Researcher: This site asks an antibody to cover greasy helical surfaces while also accommodating an acidic loop near the start of the chain. The target is a sigma factor-like helix-turn-helix DNA-binding protein from Pseudomonadota, possibly one domain of it, and the binder is an antibody Fv.

Target: VAVNEDGEAQRDLKKLLHELPEAQRQAILLTKVEGLSIAEASQRTGASESAVKVRVHRGLKRLAALVKV

Starting design: VH: QVHLVQSGSELKKPGASVKVSCKASGYNGGILLIKWVRQAPGQGLEWMGWIITLIGKSAYAQGFTGRFVFSLDTSVDTAFLEISSLKTEDTGIYYCATPPYRYTGGTITPIYGKDVWGRGTLVTVSS VL: QSVLTQPPSASGTPGQSVNISCSGSSSNIGRSDVYWYQQLPGTAPKLLIYRNNQRASGVPDRFSGSKSDTSASLAISGLRSEDEADYYCATYDSSLGGMLFGGGTKLTVL

Folding the sequences together gives this model.
Amino acid sequence: VAVNEDGEAQRDLKKLLHELPEAQRQAILLTKVEGLSIAEASQRTGASESAVKVRVHRGLKRLAALVKV
Amino acid sequence: QVHLVQSGSELKKPGASVKVSCKASGYNGGILLIKWVRQAPGQGLEWMGWIITLIGKSAYAQGFTGRFVFSLDTSVDTAFLEISSLKTEDTGIYYCATPPYRYTGGTITPIYGKDVWGRGTLVTVSS
Amino acid sequence: QSVLTQPPSASGTPGQSVNISCSGSSSNIGRSDVYWYQQLPGTAPKLLIYRNNQRASGVPDRFSGSKSDTSASLAISGLRSEDEADYYCATYDSSLGGMLFGGGTKLTVL
């Protein structure tokens, strides 16, 4: 695929997201990109609402740590 | 539908600092990247760089790696551009822009054709 | 030096067609998608064409884009007075490692 105006940023974001455990990645993408509520993401994944919250929190924390190295 | 609402015009003296805001309003899902563009009076567009909203990682184009800082306040869905040690040549209109993204098939994809721009913030640096 | 070269001005009469060129190199247009932006007087830029030849949402089909080798072109058919604006091409440049705008073309409709 040709490199587009946002290609570098897009590739970086995809690479960082793939460093996360699948459950954390899925929770972040459902809530932050698709815009689902915690309850809706809980329904979609079959995880409890508290599990979804923890996955999002841990996922974002892990992404932040990856950026700082 | 997403809108990017930018802060109002700024009049500053050389040596001061300015912080321009870019607030996402409306549906905020899919705003993963904020781009910043400068336009000096009577001149063309200049790419300044971008910030990834999930994590605050920034990249700056050549010429914008010093006095220019992108930042975020995710509690109010707002991106910022701060310019320190202002010079008269910093006078111009500063735009923020984003393509929305969607999550499908286990990955993210920008929604090309739906690029969103703020109205711009005029920063005037005059002694 | 990495530069996207556009004519500084272009003109046409209502109903005519106009082409706005964007000349680049193998480090930019030759390997990366081209975008076109319209900037009406006093307003923010608006995406017109993405991925060389795709119209952005709400853009009429009288606007079209094309790319060949290291050059790109924006064509406007059925020219209208409301098309009077500045037009910018943009693409990624691998030698700069970043995005690049053309210098812009001021289109006058006479």

What are we working with?

Modeller: Every structure and effect on binding here is an estimate from structure prediction, with nothing measured. Numbering runs sequentially along each chain, and antibody residues are marked heavy or light. The heavy loops cover target Leu13, Val33 and their helical neighbours, while both chains meet the target loop from Val3 to Asp6.

Researcher: What happens with heavy Tyr103Arg and light Tyr92Phe?

Modeller: Predicted affinity is far lower than for the starting design. Heavy Tyr103, in CDR-H3, lies against target Leu29, Leu30 and Val33, and light Tyr92 against target Val3. The mutant has no reliable placement, so its contacts are unknown. A charge on that greasy patch may be costly, but the changes cannot be separated.

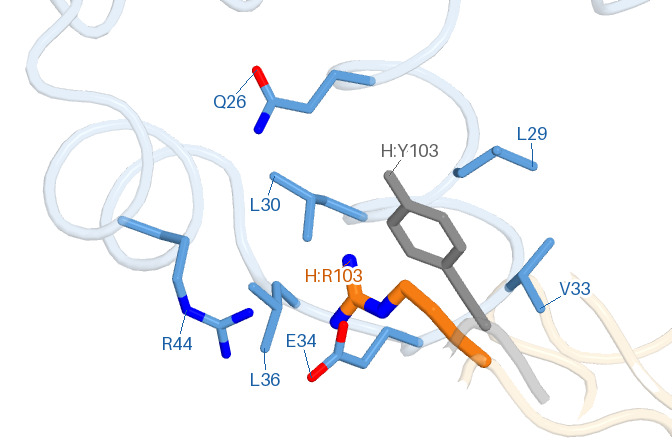
Heavy Tyr103Arg is overlaid on the earlier pose near target Leu29, Leu30 and Val33, with the old side chain gray, the new one orange and target residues blue. Here and below, any dashes link polar atoms that lie close in one sampled model; only those that persist from model to model count as bonds in the text.

Researcher: And light Tyr35Ile alone?

Modeller: It scores about level with the start, which remains the working design. The CDR-L1 tyrosine touches target Asn4 and Glu5, whereas isoleucine keeps only Glu5. Light Tyr92 gains a hydrogen bond to target Glu8, which may compensate.

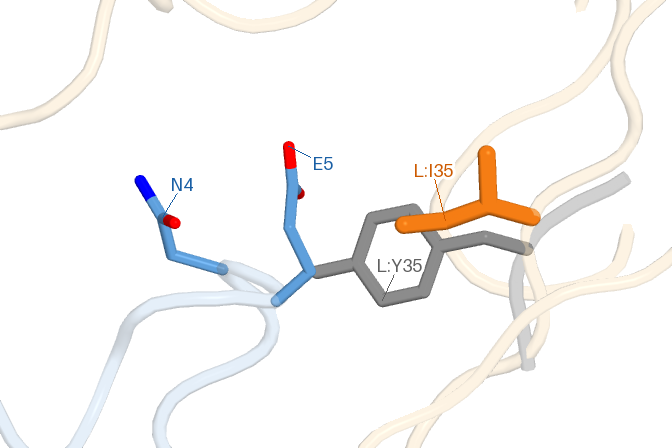
Light Tyr35Ile is shown beside target Asn4 and Glu5.

Researcher: How about heavy Pro110Val with light Tyr35Lys?

Modeller: That mutant is predicted to bind worse. Heavy Pro110 rests on target Gln10, and its ring may help shape CDR-H3. A lysine near target Glu5 sounds attractive, but the complex is too uncertain to show whether they pair.

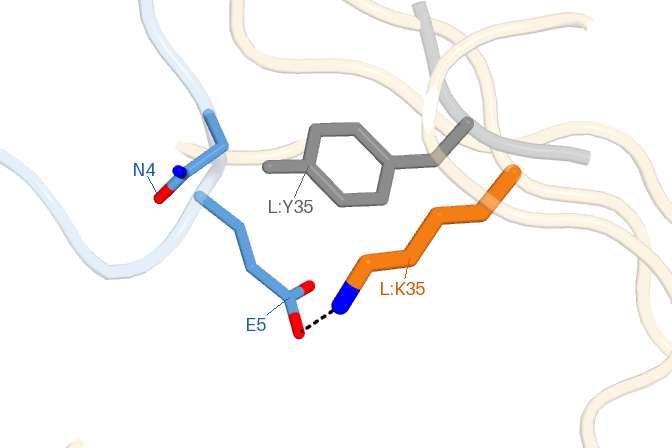
Light Tyr35Lys is shown with target Asn4 and Glu5.

Researcher: What about heavy Leu33Val, Ile55Val and Thr107Asp together?

Modeller: They come out ahead in the prediction and give us a new working design. The smaller valines keep the old contacts, heavy 33 with target Ala9 and heavy 55 with target Leu63 and Val67. Heavy Thr107 only grazes target Lys14, whereas aspartate forms a salt bridge with it. Heavy Trp50 also picks up target Glu8. The charge pair is a plausible contributor, though it is not tested alone.

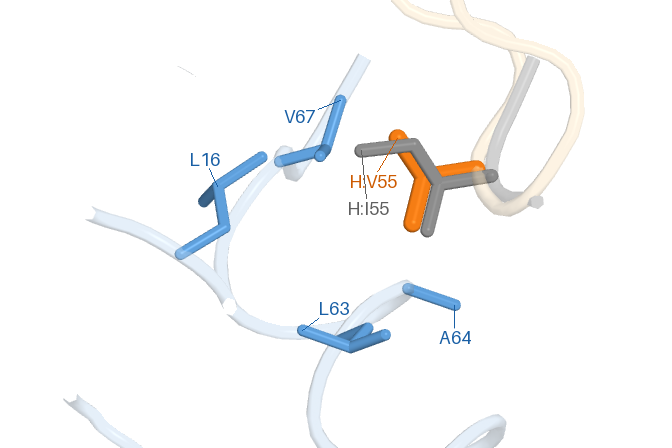
Heavy Ile55Val is shown among target Leu16, Leu63, Ala64 and Val67.

Researcher: On that background, what do heavy Leu32Phe, heavy Tyr103Phe and light Gly97Asn do?

Modeller: The mutant scores far below the working design. Heavy Leu32, in CDR-H1, sits on target Leu13 and Val33, and heavy Tyr103 shares Val33. Light Gly97 only brushes target Glu8. A bulkier residue at heavy 32 might crowd the shared patch, but without a dependable pose that is conjecture.

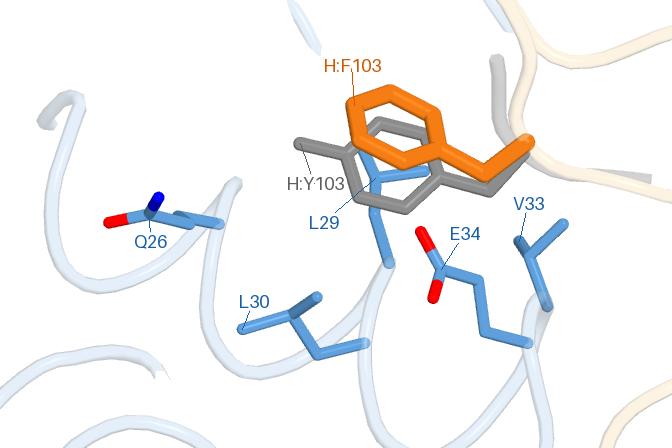
Heavy Tyr103Phe is shown near target Leu29, Leu30 and Val33.

Researcher: Suppose heavy Leu32Phe comes with heavy Tyr103Arg and light Gly97Leu instead?

Modeller: Predicted affinity is lower than the working design's. Heavy Phe32 adds target Lys32 to its contacts. Heavy Arg103 keeps the tyrosine's partners and forms a salt bridge with target Glu34, but also approaches the like charge of target Arg44. Light Leu97 still hardly meets target Glu8. Meanwhile heavy Ile108 loses its packing on target Lys14 and Val33, so the additions may come at the expense of existing fit.

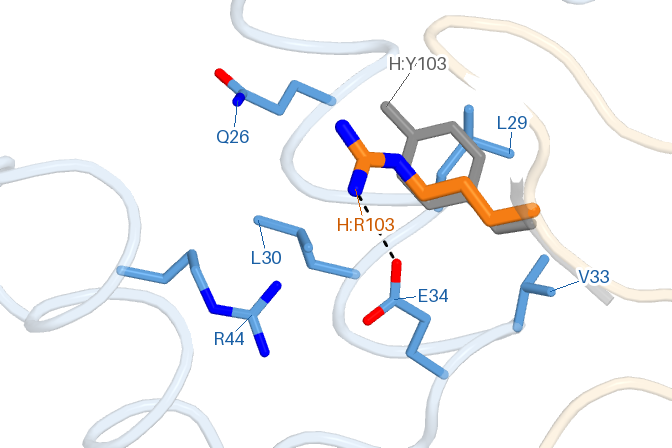
Heavy Tyr103Arg is shown with target Leu29, Leu30, Val33, Glu34 and Arg44.

Researcher: What of heavy Asp107Phe and Tyr112Val?

Modeller: This pair falls behind in the prediction. The salt bridge from heavy 107 to target Lys14 disappears, as does the hydrogen bond from heavy 112 to target Asn4, and neither replacement finds a lasting contact. Heavy Lys35 also loses its salt bridge to target Glu5. Nonpolar side chains seem poor substitutes for these polar links.

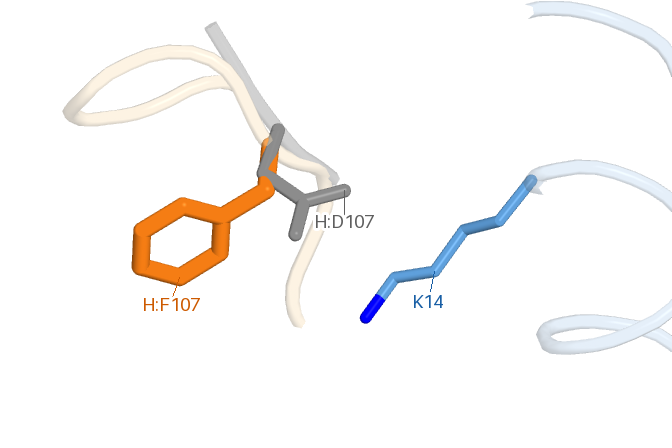
Heavy Asp107Phe is shown beside target Lys14.

Researcher: And serines in CDR-H3, heavy Ile108Ser and Pro110Ser?

Modeller: The mutant is predicted to bind much worse. Heavy Ile108 lies across target Leu13, Lys14 and Val33, while heavy Pro110 lightly touches target Asp6 and Gln10 in the working design. No trustworthy pose emerges. Serine offers little hydrophobic surface and more backbone freedom than proline, so both packing and loop shape could suffer.

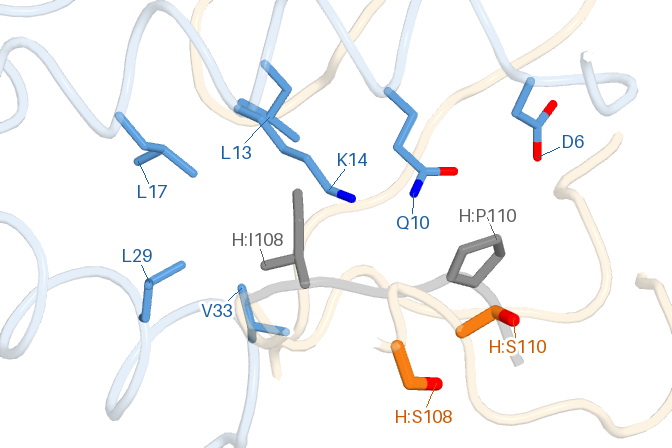
Heavy Ile108Ser and Pro110Ser are overlaid on the earlier pose near target Gln10, Leu13, Lys14 and Val33.

Researcher: How does light Tyr35His fare?

Modeller: Predicted affinity is essentially unchanged, and the tyrosine stays. It packs against target Glu5, while histidine only skims Asn4 and Glu5. As with isoleucine, this suggests that the tyrosine ring contributes little here.

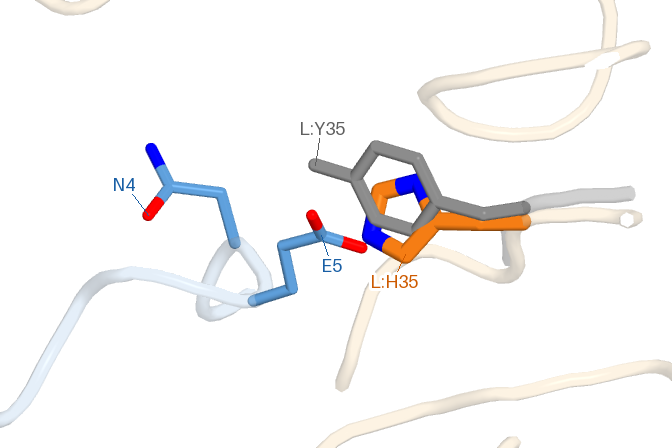
Light Tyr35His is shown next to target Asn4 and Glu5.

Researcher: What follows from heavy Trp50Leu, Ile52Gln and Pro99Ala?

Modeller: Together they score below the working design. In CDR-H2, heavy Trp50 covers target Glu8 and Ala9, but leucine meets Glu5 instead. Heavy Ile52 packs on target Leu13, whereas glutamine merely grazes Ala9 and Asp12. Heavy 99 loses its faint contact with target Asp6, and heavy Val33 leaves target Ala9. Reduced hydrophobic cover of this helix is a likely explanation.

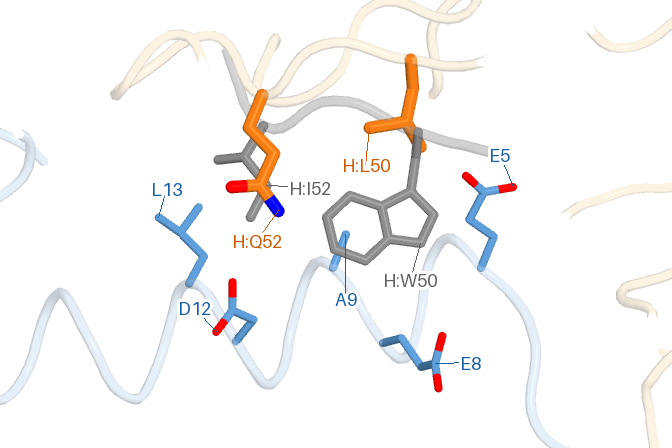
Heavy Trp50Leu and Ile52Gln are shown with target Glu5, Glu8, Ala9, Asp12 and Leu13.

Researcher: What about heavy Asp115Glu with light Tyr35Val?

Modeller: Predicted affinity is higher, and both changes enter the working design. Heavy Asp115 has no persistent contact, while glutamate comes near target Asp6, a pairing that should repel. Light Val35 has less contact with target Glu5 than the tyrosine does. Heavy Trp50 gains packing on target Asp12, but the contacts at the changed positions do not explain the improvement.

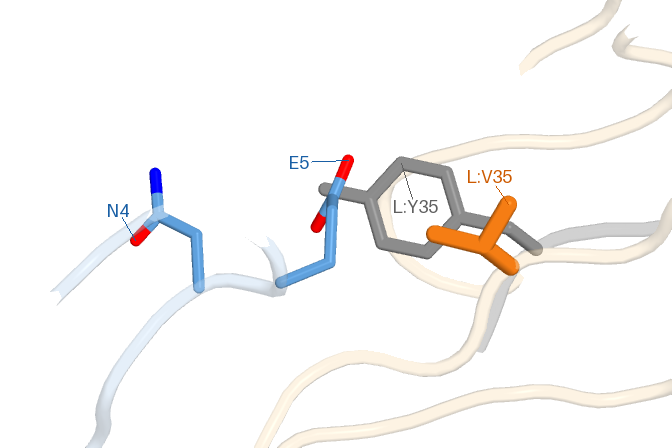
Light Tyr35Val is shown beside target Asn4 and Glu5.

Researcher: How do heavy Leu54Tyr and light Gly97Pro compare with that?

Modeller: They come out far behind in the prediction. Heavy 54, in CDR-H2, touches target Lys32 as either residue, and light 97 loses its slight contact with target Glu8. Heavy Ile108 gains a backbone hydrogen bond to target Gln10, while heavy Tyr112 stops packing on target Asn4. These shifts hardly account for so large a drop. Tyrosine may be too bulky, or proline may distort CDR-L3.

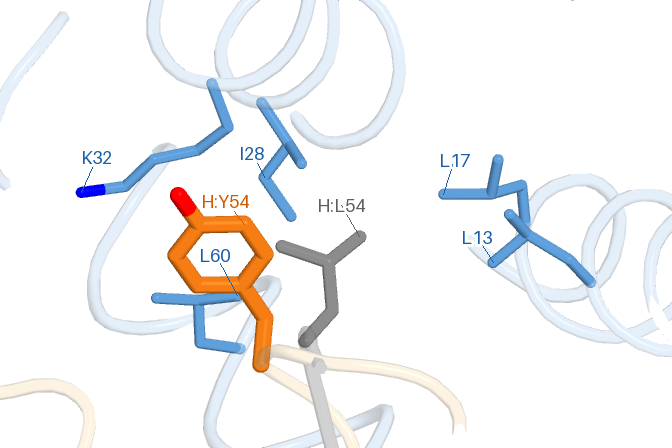
Heavy Leu54Tyr is shown among target Leu13, Leu17, Ile28, Lys32 and Leu60.

Researcher: And heavy Pro110His with light Gly97Arg?

Modeller: The prediction is for worse binding. Histidine only brushes target Asp6 and Gln10, where proline packs on Gln10. Arginine stays at the fringe of target Glu8 without forming a salt bridge. Packing also disappears between heavy Trp50 and target Asp12, and between heavy Tyr112 and target Asn4, which suggests a wider loosening.

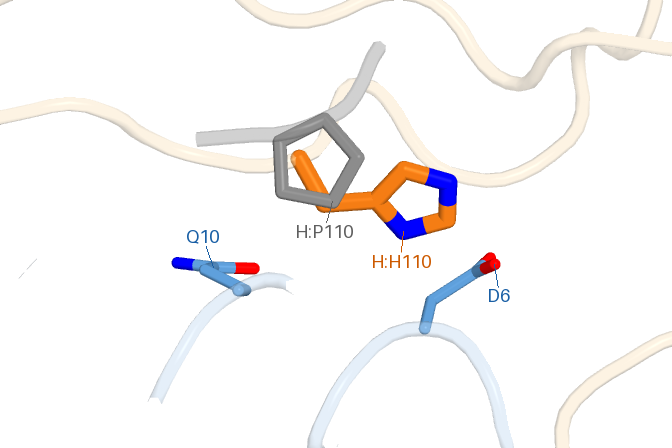
Heavy Pro110His is shown with target Asp6 and Gln10.

Researcher: What does heavy Pro99Val do by itself?

Modeller: It scores above the working design and is carried forward. Proline, at the base of CDR-H3, packs on target Asp6, while valine scarcely reaches it. The gain belongs to this change, yet the contacts do not explain it. Valine might support the loop's shape better.

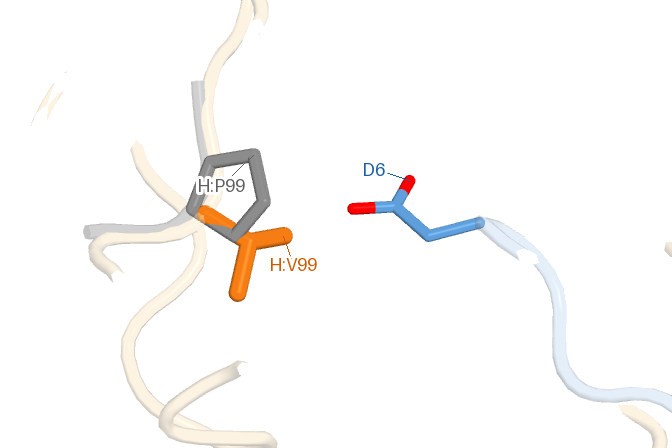
Heavy Pro99Val is shown near target Asp6.

Researcher: What about light Arg31Leu, Asp33Phe and Gly98Arg?

Modeller: The mutant is predicted to bind about as well, so the working design stands. Light 31 and 33 keep their backbone hydrogen bonds to target Val3, which may be why such different side chains are tolerated. Light Phe33 adds packing on target Ala2 and Asn4, and heavy Trp50 on target Glu8. Light 98 loses its glancing contact with Glu8.

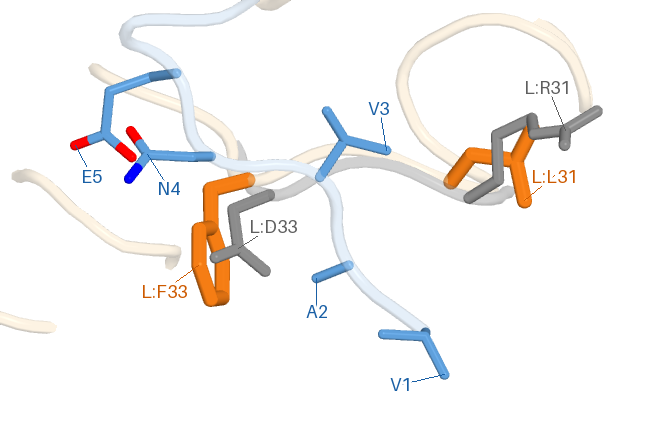
Light Arg31Leu and Asp33Phe are shown along target Val1 to Glu5.

Researcher: How about heavy Leu54Val and light Tyr92Arg?

Modeller: Predicted affinity is lower. Heavy Leu54 now nestles among target Ile28, Lys32, Leu60 and Leu63, and the shorter valine only grazes the last two. Light 92 trades a hydrogen bond to target Glu8 for a salt bridge. Light Asp33 and Met99 gain packing on the target loop, but heavy Tyr112 loses its hydrogen bonds to target Asn4 and Gln10. The gains apparently fail to cover the losses.

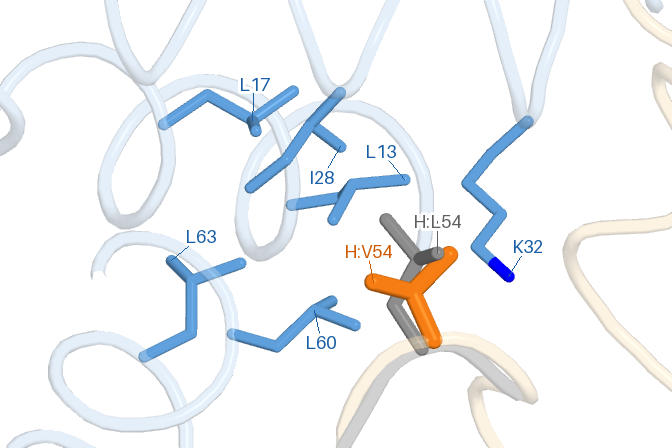
Heavy Leu54Val is shown among target Ile28, Lys32, Leu60 and Leu63.

Researcher: And heavy Tyr101Met with Tyr103Phe?

Modeller: That mutant scores below the working design. Heavy Tyr101 hydrogen-bonds to target Asp6 and packs on Gln10, whereas methionine only skims target Val33. Heavy Phe103 keeps target Leu29 and Val33 but exchanges Leu30 for Glu34. Despite added packing by heavy Trp50 and Asp107, hydrogen bonds vanish from heavy Tyr112 to target Gln10 and from light Tyr92 to target Glu8. A weakened polar network may be responsible.

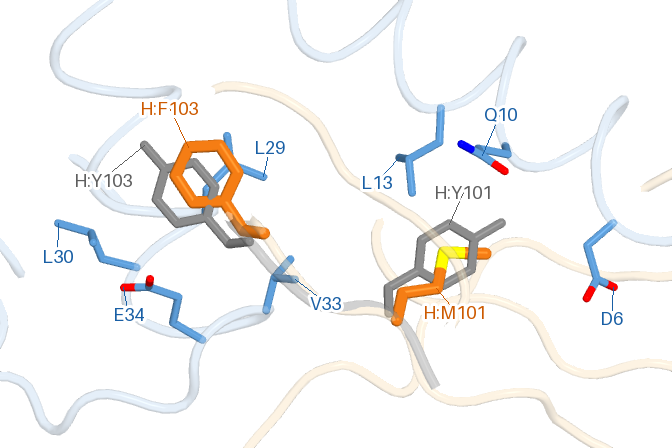
Heavy Tyr101Met and Tyr103Phe are shown with target Asp6, Gln10, Leu29, Leu30, Val33 and Glu34.

Researcher: Which design comes out best overall?

Modeller: The one carrying heavy Leu33Val, Ile55Val, Pro99Val, Thr107Asp and Asp115Glu, plus light Tyr35Val. Its predicted affinity is far higher than the start's, and its interface is modelled with confidence.

Final design: VH: QVHLVQSGSELKKPGASVKVSCKASGYNGGILVIKWVRQAPGQGLEWMGWIITLVGKSAYAQGFTGRFVFSLDTSVDTAFLEISSLKTEDTGIYYCATVPYRYTGGDITPIYGKEVWGRGTLVTVSS VL: QSVLTQPPSASGTPGQSVNISCSGSSSNIGRSDVVWYQQLPGTAPKLLIYRNNQRASGVPDRFSGSKSDTSASLAISGLRSEDEADYYCATYDSSLGGMLFGGGTKLTVL

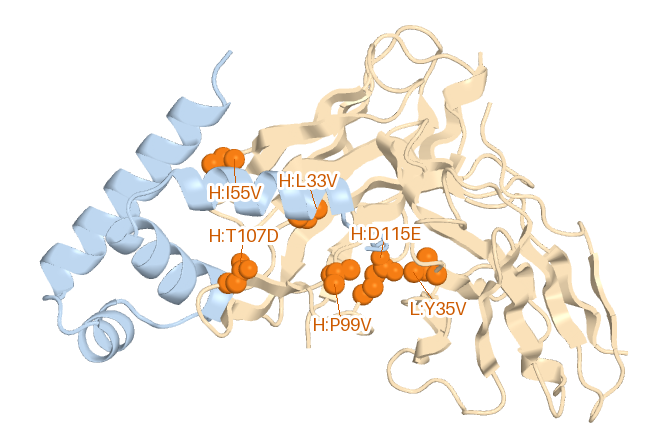
The final complex is shown with the target pale blue, the binder pale orange and side chains that differ from the start as orange spheres.

Researcher: So what does this target want from a binder?

Modeller: The predictions favor closely fitted hydrophobic side chains on the helices. Heavy Leu32, Ile52 and Ile108 gather on target Leu13, and heavy Tyr103 covers target Leu29, Leu30 and Val33. Heavy Leu54 and Val55 meet the patch around target Leu63, while heavy Trp50 and Val33 cover target Ala9.

Around that core, they favor complementary charges: heavy Asp107 with target Lys14, heavy Lys35 with target Asp6, and heavy Lys57 with target Asp12. Tyrosines at heavy 101, heavy 112 and light 92 supply hydrogen bonds to target Asp6, Asn4, Gln10 and Glu8. Valine at heavy 99 and proline at heavy 110 are preferred in CDR-H3. Light 31 and 33 hold target Val3 through their backbones and appear permissive, as does light 35 toward the uncharged residues tried.

The predictions argue against resizing the core side chains at heavy 32 and 54, putting polar residues at heavy 52 or 108, or replacing those tyrosines, heavy Tyr103 or light Gly97. These cautions rest on combined changes, so no single position takes the blame. A new salt bridge is not enough for higher predicted affinity when the surrounding fit is lost.